Side-chain changes in a minibinder against a Salinicola thermostable hemolysin

The starting design is a helical minibinder of 63 residues that lays its second and third helices against the target, a thermostable hemolysin from Salinicola. All structures and binding effects described here are computational estimates and would have to be confirmed by experiment.

Target sequence: MAGLSAPAANIIWRESRNSQERATLEHFIADTYRQQHGASIAQFAPHLYGLWEQDQLQAAVGVRRADASPLFLEHYLETPIEQALSAVLETQVDRTALAEIGNLAARRPGMTIPLIRALVASLVAEECRWLAFTATATVRNGFRRLGLDVHRLAEANPTRLGSAQGDWGNYYLHRPWVMGGDLLAAWHRLAPAGDRTIINTVPAAAPLLKDTDHA

Starting binder sequence: SEAEEKLRRVKRRMREIWKEYPGISEKEFERLMERAIIIYKFAGGNAEVGINYFRQLLEEASQ

A model of the two together, with the target as the first chain:
């Protein structure tokens, strides 16, 4: 009898807890986009989340709530995101329960699905029902495999970015689309993780490390 | 089923914890509990994870 059935390693999903962790996530995302697209990404979503395995960052994603600020993807749209998504879904989409995801990066191909699974659960637990994102096939297929009916809202035309278009390298050669869908429906269809445990660790207060310490 | 019984025990435990927060209405308690159940299920039916998340929601709501 060998140890062929070792326990699954813990994978930790969490938002950055301080400015140091946020910088780690930003560097990871920037390096990934540079390697994959030749992109020079210097702007990141307000909330960055990481997926950690044995203290190594494996994947990251950014979240922007639509009631806090205009969304980046709205550059590509003729109407506000909630109007565009309401029309496609034939239901009233509440902007206060909508989030944009972006800055999605994974160290290896197998980490995208676990990242999206954790993201869906986390956003639903924070009372977000609707999502929107600009994506190529990889991210779209990941949401689709998890049961999210993703709907195309508009092609992401890089000319809408003006001079910032150059910061994205060859990203637009992959013809991204603005997409949207119902996270709650996806959550209801989410298959349980196999024998892996993903722990959503909410940080305790961190009195030694605070973002505002150097104002 | 076993999973259903475990979830019922977790909900019962959350209701006992809620008693420590008398300023939180039953309607709000139920809303916070349902949010924590999402994390419990995401964690593979891990009661400790779900209950810890629930306590954090109660603390935040009581501020």
């Amino acid at each position: 009898m060998a140890g062929l059935s070792a326990p699954a390693a813990n994978i930790i999903w969490r938002e950055s807890r301080n400015s140091q962790e946020r910088a780690t996530l930003e560097h990871f995302i920037a390096d990934t986009y540079r390697q994959q697209h030749g992109a020079s990404i210097a702007q990141f979503a307000p909330h960055l989340y990481g997926l950690w395995e044995q203290d190594q960052l494996q994947a990251a994603v950014g979240v922007r709530r639509a009631d806090a600020s205009p969304l980046f993807l709205e550059h590509y749209l003729e109407t506000p995101i909630e109007q565009a998504l309401s029309a496609v879904l034939e239901t009233q989409v509440d902007r206060t329960a909508l989030a944009e995801i972006g800055n999605l990066a994974a160290r290896r191909p197998g980490m995208t699905i676990p990242l999206i699974r954790a993201l869906v659960a986390s956003l639903v637990a924070e009372e977000c029902r609707w999502l929107a994102f600009t994506a190529t096939a990889t991210v779209r297929n990941g949401f689709r495999r998890l049961g999210l009916d993703v709907h195309r809202l508009a092609e992401a035309n890089p000319t809408r970015l003006g001079s910032a278009q150059g910061d994205w390298g060859n990203y637009y050669l992959h013809r991204p689309w603005v997409m949207g869908g119902d996270l709650l429906a996806a959550w209801h269809r989410l298959a349980p993780a196999g024998d892996r445990t993903i722990i959503n660790t909410v940080p305790a207060a961190a009195p030694l490390l605070k973002d505002t310490d150097h104002a | 089923s076993e999973a259903e019984e475990k979830l019922r025990r977790v909900k019962r435990r959350m209701r006992e914890i809620w008693k420590e927060y008398p300023g939180i209405s039953e309607k709000e308690f139920e809303r916070l509990m349902e949010r924590a159940i999402i994390i419990y299920k995401f964690a593979g039916g891990n009661a400790e994870v779900g209950i810890n998340y629930f306590r954090q929601l109660l603390e935040e709501a009581s501020q």

On binder helix 2, Ile38, Ile39 and Phe42 cover a largely nonpolar patch formed by the target helix around Ala121 and Ala125, together with Trp187 and Ile198. Beside them, binder Arg31 and Arg35 face the target's acidic pair, Glu126 and Glu127. Helix 3 contributes Tyr53, which reaches both that target helix and a loop at Val202. Each variant is made from and compared with the reference, the best design so far, which is initially this one.

The F42L variant is predicted to bind far worse. In the reference, binder Phe42 rests against target Arg117, Ala118, Ala121, Trp187 and Ile198, whereas with leucine no reliable binding pose emerges. Leucine is hydrophobic but smaller and lacks a flat ring, which suggests that spanning this patch depends on shape as well as nonpolar character.

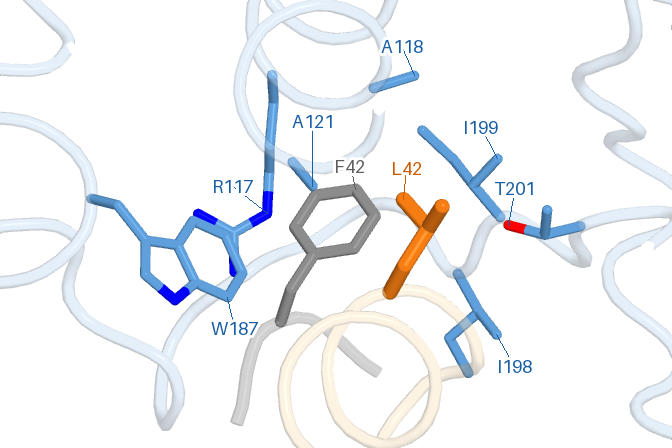
F42L near target Arg117, Ala121, Trp187 and Ile198, with the old side chain in gray, the new one in orange and target residues in blue. These views use one predicted model apiece and draw its polar contacts as dashes; the text counts only contacts that most of the models share.

Combining R35Y with F42S also makes predicted binding far worse. Binder Arg35 normally forms salt bridges with target Glu126 and Glu127 and a hydrogen bond to the backbone of Ala125. Tyrosine removes that charge, serine removes the ring at position 42, and the binder can no longer be placed with confidence. Either loss could be responsible.

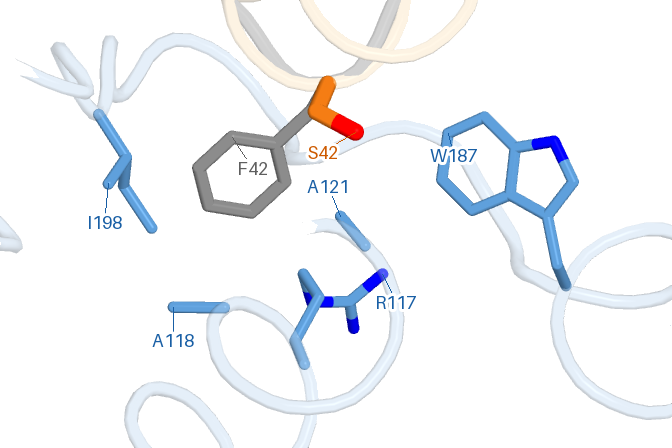
F42S, overlaid on the reference pose, with target Arg117, Ala118, Ala121, Trp187 and Ile198.

With R31N, the binder is predicted to bind far worse. Its Arg31 forms a salt bridge with target Glu127, which the short, neutral asparagine cannot reproduce. The variant's position on the target becomes uncertain, so this charge pair may help to hold helix 2 in register.

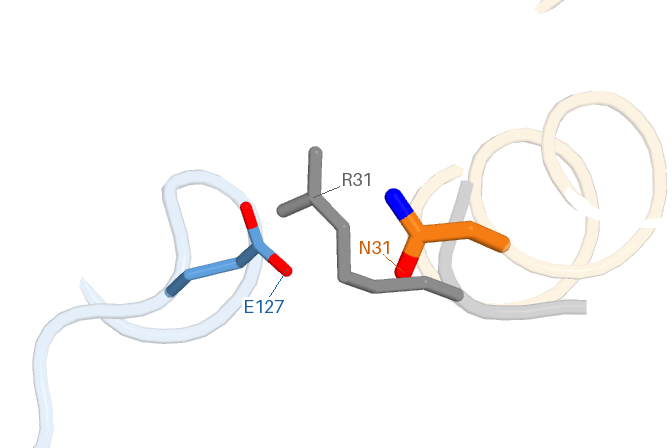
R31N beside target Glu127.

I38V brings a large drop in predicted binding. Binder Ile38 sits among target Ala121, Val124, Ala125 and Trp187, in the middle of the nonpolar patch. Valine keeps the branched shape and is only one carbon smaller, yet it yields no dependable pose. The patch seems to require a closely fitted side chain.

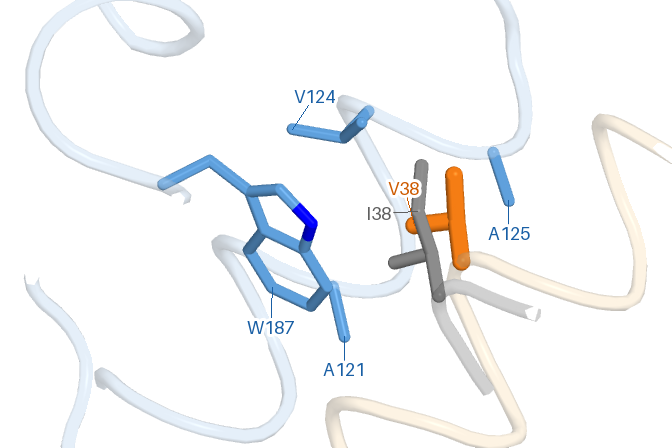
I38V among target Ala121, Val124, Ala125 and Trp187.

The mutation K41Y is predicted to leave binding far worse. Binder Lys41, on helix 2, only grazes target Trp187, and the tyrosine variant has no well-defined placement. A rigid ring may be harder to accommodate than flexible lysine, but so light a contact does not explain the size of the effect.

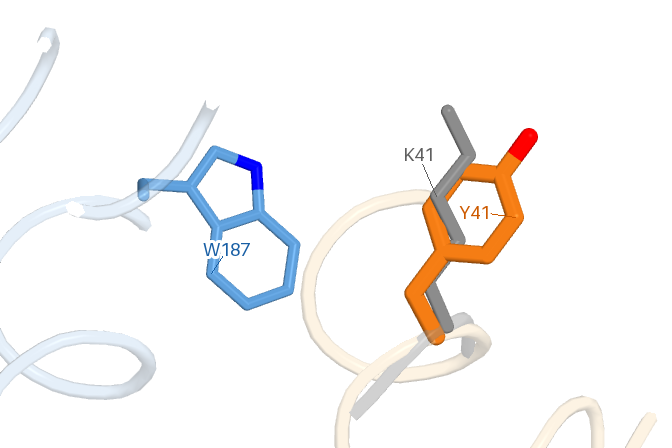
K41Y, overlaid on the reference pose, next to target Trp187.

On helix 3, Y53N gives a variant predicted to bind far worse. Binder Tyr53 lies against target Ala125 and Val202 while hydrogen bonding to Glu126. Asparagine can also form hydrogen bonds, but it probably lacks the reach and surface to join the target's helix and loop, and the modelled complex is unreliable.

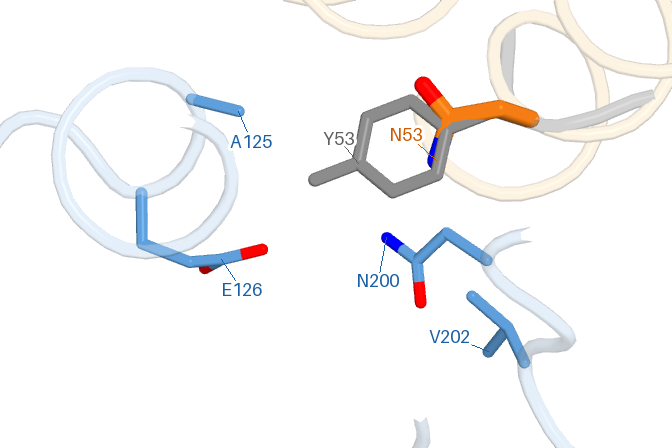
Y53N, overlaid on the reference pose, with target Ala125, Glu126, Asn200 and Val202.

Predicted binding is likewise far worse for R31Y. Tyrosine is longer than the asparagine tried here, but it too cannot form a salt bridge with target Glu127, and again no convincing pose results. Together the two substitutions point to positive charge, rather than bulk alone, as the likely contribution of binder Arg31.

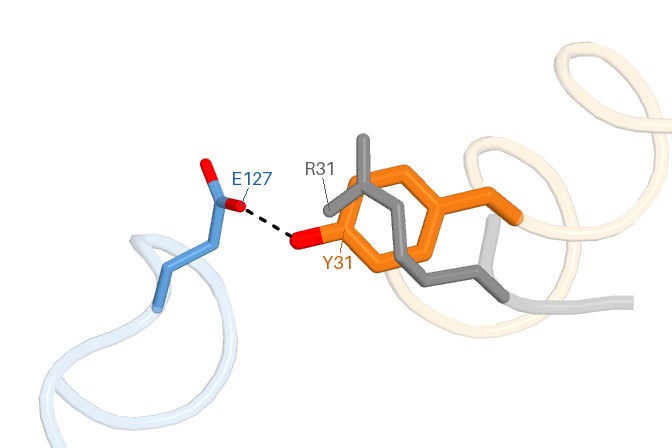
R31Y beside target Glu127.

The Q56A variant is predicted to bind better and becomes the reference. Binder Gln56, on helix 3, brushes target Val202, and the alanine makes a similarly faint contact with target Ala205. These contacts alone do not account for the gain. A small side chain may leave more room for the target loop, and alanine's preference for helices may also help.

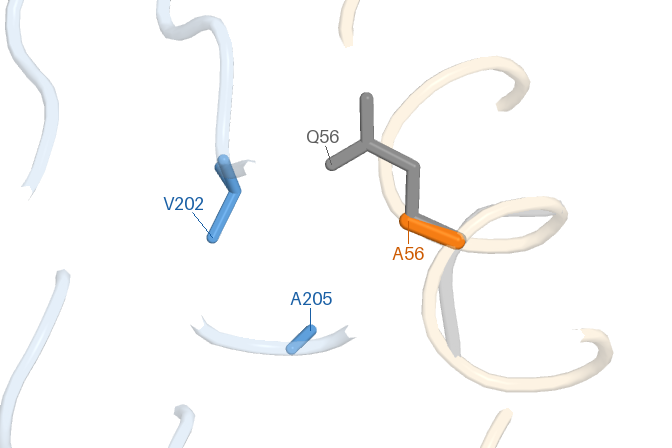
Q56A, with the earlier binder overlaid on the new pose, near target Val202 and Ala205.

Added to this reference, A43M makes predicted binding far worse. Binder Ala43, at the end of helix 2, has no persistent contact with the target, and the methionine variant cannot be positioned reliably. A long side chain might crowd the nearby target loop around Ile198, although no lost contact explains the result.

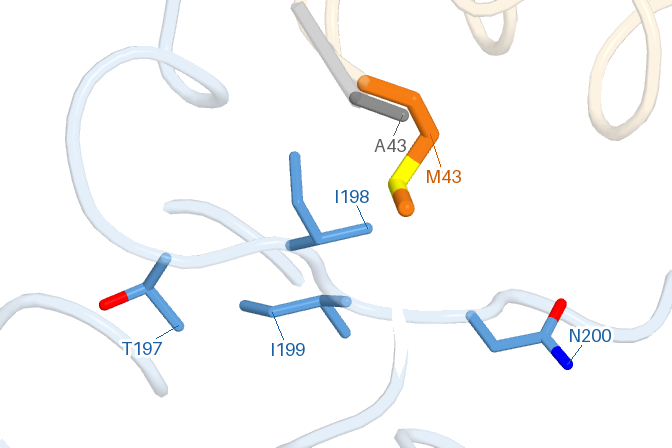
A43M near target Thr197, Ile198, Ile199 and Asn200.

A variant carrying both A43V and A56R is predicted to bind far worse. In the reference, binder Ala43 makes no lasting contact and Ala56 just reaches target Ala205; with both enlarged, the pose is uncertain. A long, charged arginine could undo the benefit of a small residue at position 56, but this variant does not separate the two mutations.

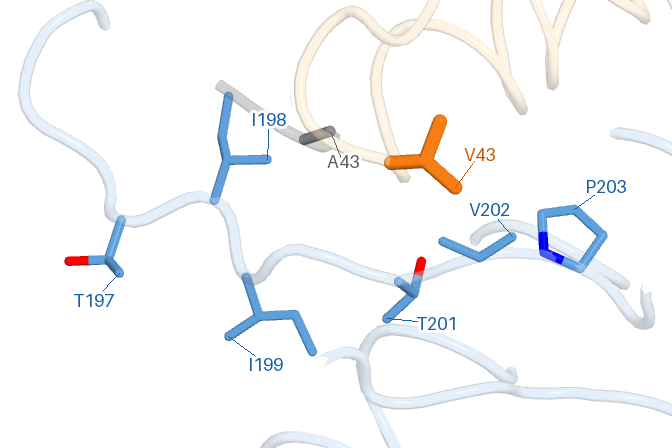
A43V alongside target Thr197, Ile198, Ile199 and Thr201 to Pro203.

F42Y is predicted to bind worse, though the penalty is smaller than for the other changes tried so far at this position. The binder shifts, and its Tyr42 leaves the phenylalanine's packing site on target Arg117, Ala118, Ala121 and Trp187 to lie against target Ile11 and Leu51, with a backbone hydrogen bond to Arg117. Binder Ile38 also loses target Ala121, and binder Lys41 loses target Trp187. The added hydroxyl appears poorly suited to the original, mostly nonpolar site.

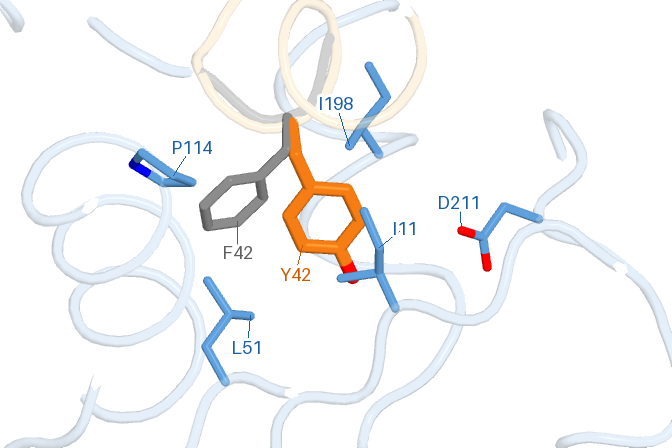
F42Y, with the earlier binder overlaid on the new pose, near target Ile11, Leu51, Pro114 and Ile198.

Together, I38L and F42W lead to far worse predicted binding. Binder Ile38 and Phe42 share target Ala121 and Trp187, and changing the branching of one while enlarging the ring of the other leaves no trustworthy pose. Neither mutation can be singled out, but both are hydrophobic, which again suggests that the patch discriminates by shape.

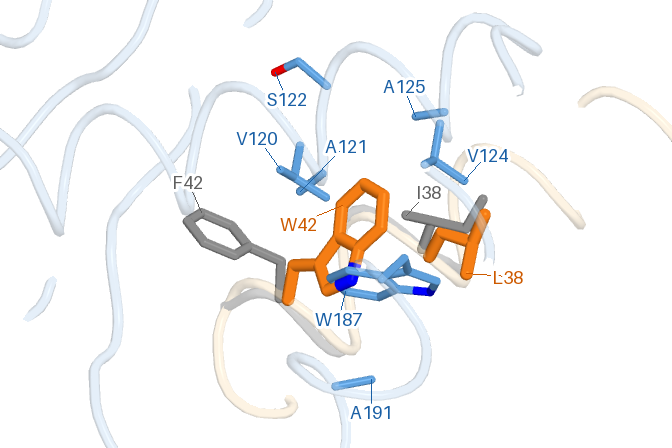
I38L and F42W, overlaid on the reference pose, with target Ala121, Val124, Ala125 and Trp187.

A variant combining A43V with E60Q is predicted to bind better, and both mutations join Q56A in the reference. Binder Val43 now lightly touches target Asp195 and Arg196, where alanine had no regular partner. On helix 3, Glu60 lay against target Ala205 and Ala206, while Gln60 skims Pro203, Ala206 and Pro207. Modest extra bulk at position 43 or a neutral amide beside this nonpolar stretch could each help, and the credit cannot be divided. Because valine is tolerated here, A56R becomes the likelier cause of the earlier loss with A43V.

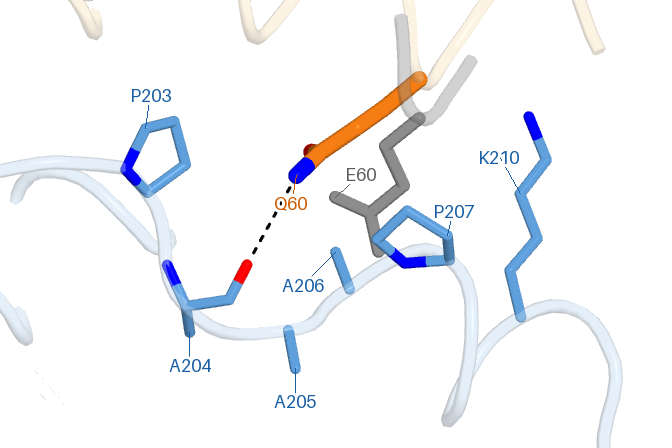
E60Q beside target Pro203 to Pro207 and Lys210.

Pairing G44Q with Y53L makes predicted binding far worse. Binder Gly44, in the loop between helices 2 and 3, has a glancing contact with target Asp195, and binder Tyr53 rests on target Ala125 and Pro203 while hydrogen bonding to Glu126. The variant has no settled pose. Leucine cannot supply that hydrogen bond, and replacing glycine may strain the turn, so either mutation could contribute.

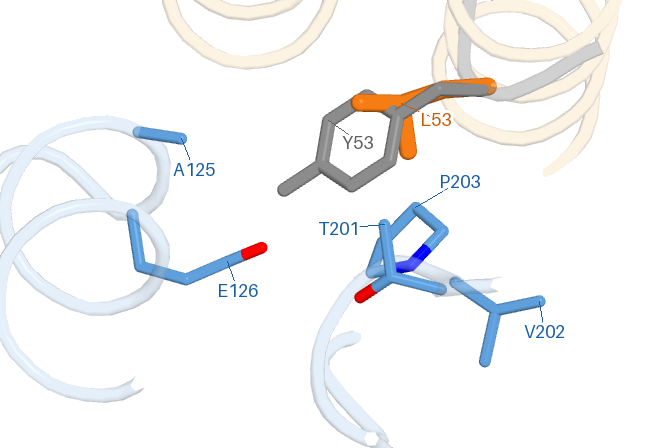
Y53L, overlaid on the reference pose, with target Ala125, Glu126 and Thr201 to Pro203.

The double mutation I38Y and Q60W is also predicted to bind far worse. Binder Ile38 fits against target Val124, Ala125 and Trp187, while binder Gln60 sits loosely by target Pro203, Ala206 and Pro207. With large aromatic residues at both sites, no credible complex is obtained. Overfilling the patch at position 38 is plausible, but the tryptophan may interfere as well.

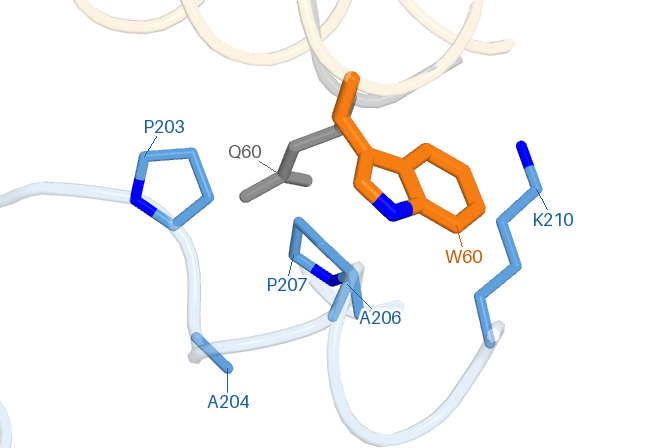
Q60W, overlaid on the reference pose, near target Pro203, Ala204, Ala206, Pro207 and Lys210.

V49K sharply worsens predicted binding. Binder Val49, on helix 3, makes slight contact with target Ile199 and Thr201, and lysine makes equally slight contact with Ile199 and Asn200. The clearer change lies elsewhere, as binder Arg35 loses its salt bridge with target Glu127. A long, charged side chain beside a nonpolar loop residue may disturb the binder's seating enough to affect that pair.

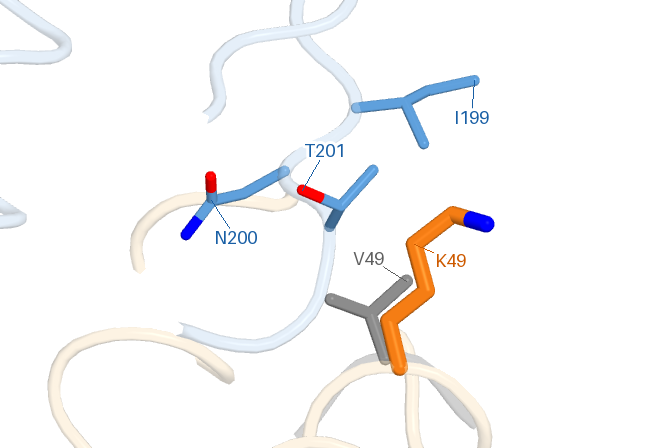
V49K near target Ile199, Asn200 and Thr201.

With V10F, the binder is predicted to bind better, and the mutation is kept. Position 10 lies on binder helix 1, and neither valine nor phenylalanine makes sustained contact with the target, so direct contacts do not explain the gain. The larger ring might improve packing within the binder and so steady the helices that face the target.

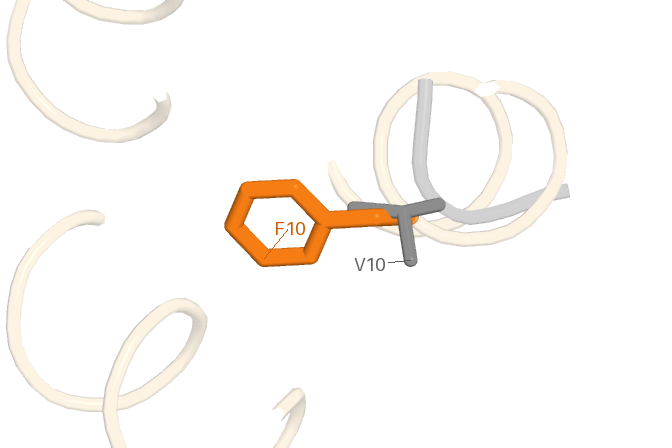
V10F on the binder, with no target residue close enough to be drawn.

The best design overall carries V10F, A43V, Q56A and E60Q. It is predicted to bind far better than the starting design, and its interface is modelled with confidence.

Final binder sequence: SEAEEKLRRFKRRMREIWKEYPGISEKEFERLMERAIIIYKFVGGNAEVGINYFRALLEQASQ

This design retains the original nonpolar cluster and salt bridges of helix 2, with binder Lys41 resting on target Trp187. It also engages the target loop along its length: binder Val43 meets Ile198, Val49 meets Ile199, Tyr53 lies along Thr201 to Pro203, and Ala56 and Leu57 meet Pro203. Binder Gln60 forms a hydrogen bond to the backbone of target Ala204.

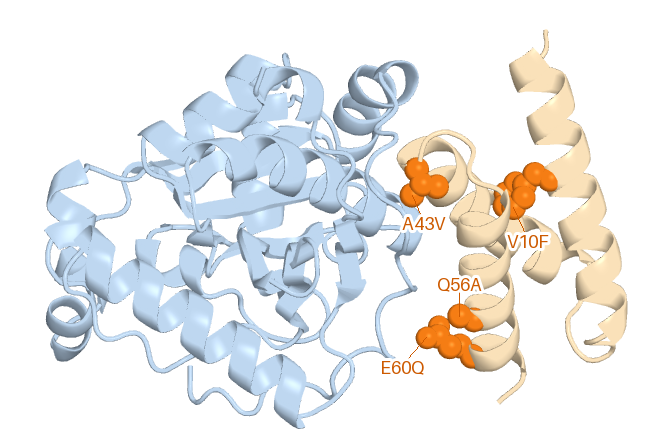
The final complex, with the target in pale blue, the binder in pale orange and the side chains changed by V10F, A43V, Q56A and E60Q as orange spheres.

For this target, the predictions favor a closely fitted nonpolar center, with isoleucine at binder position 38 and phenylalanine at 42 covering the patch around target Ala121 and Trp187. They favor arginines at binder positions 31 and 35 opposite target Glu126 and Glu127, although Arg35 is never changed alone, and tyrosine at 53 to combine ring packing with a hydrogen bond to target Glu126. Along the target loop they prefer compact or neutral binder residues, namely alanine at 56, valine at 49, and valine at 43 together with glutamine at 60. Phenylalanine at binder position 10 is favored away from the interface. They weigh against reshaping the central side chains, removing the charge at 31, shortening 53, introducing tyrosine at 41 or methionine at 43, and placing long, positively charged side chains against the target loop.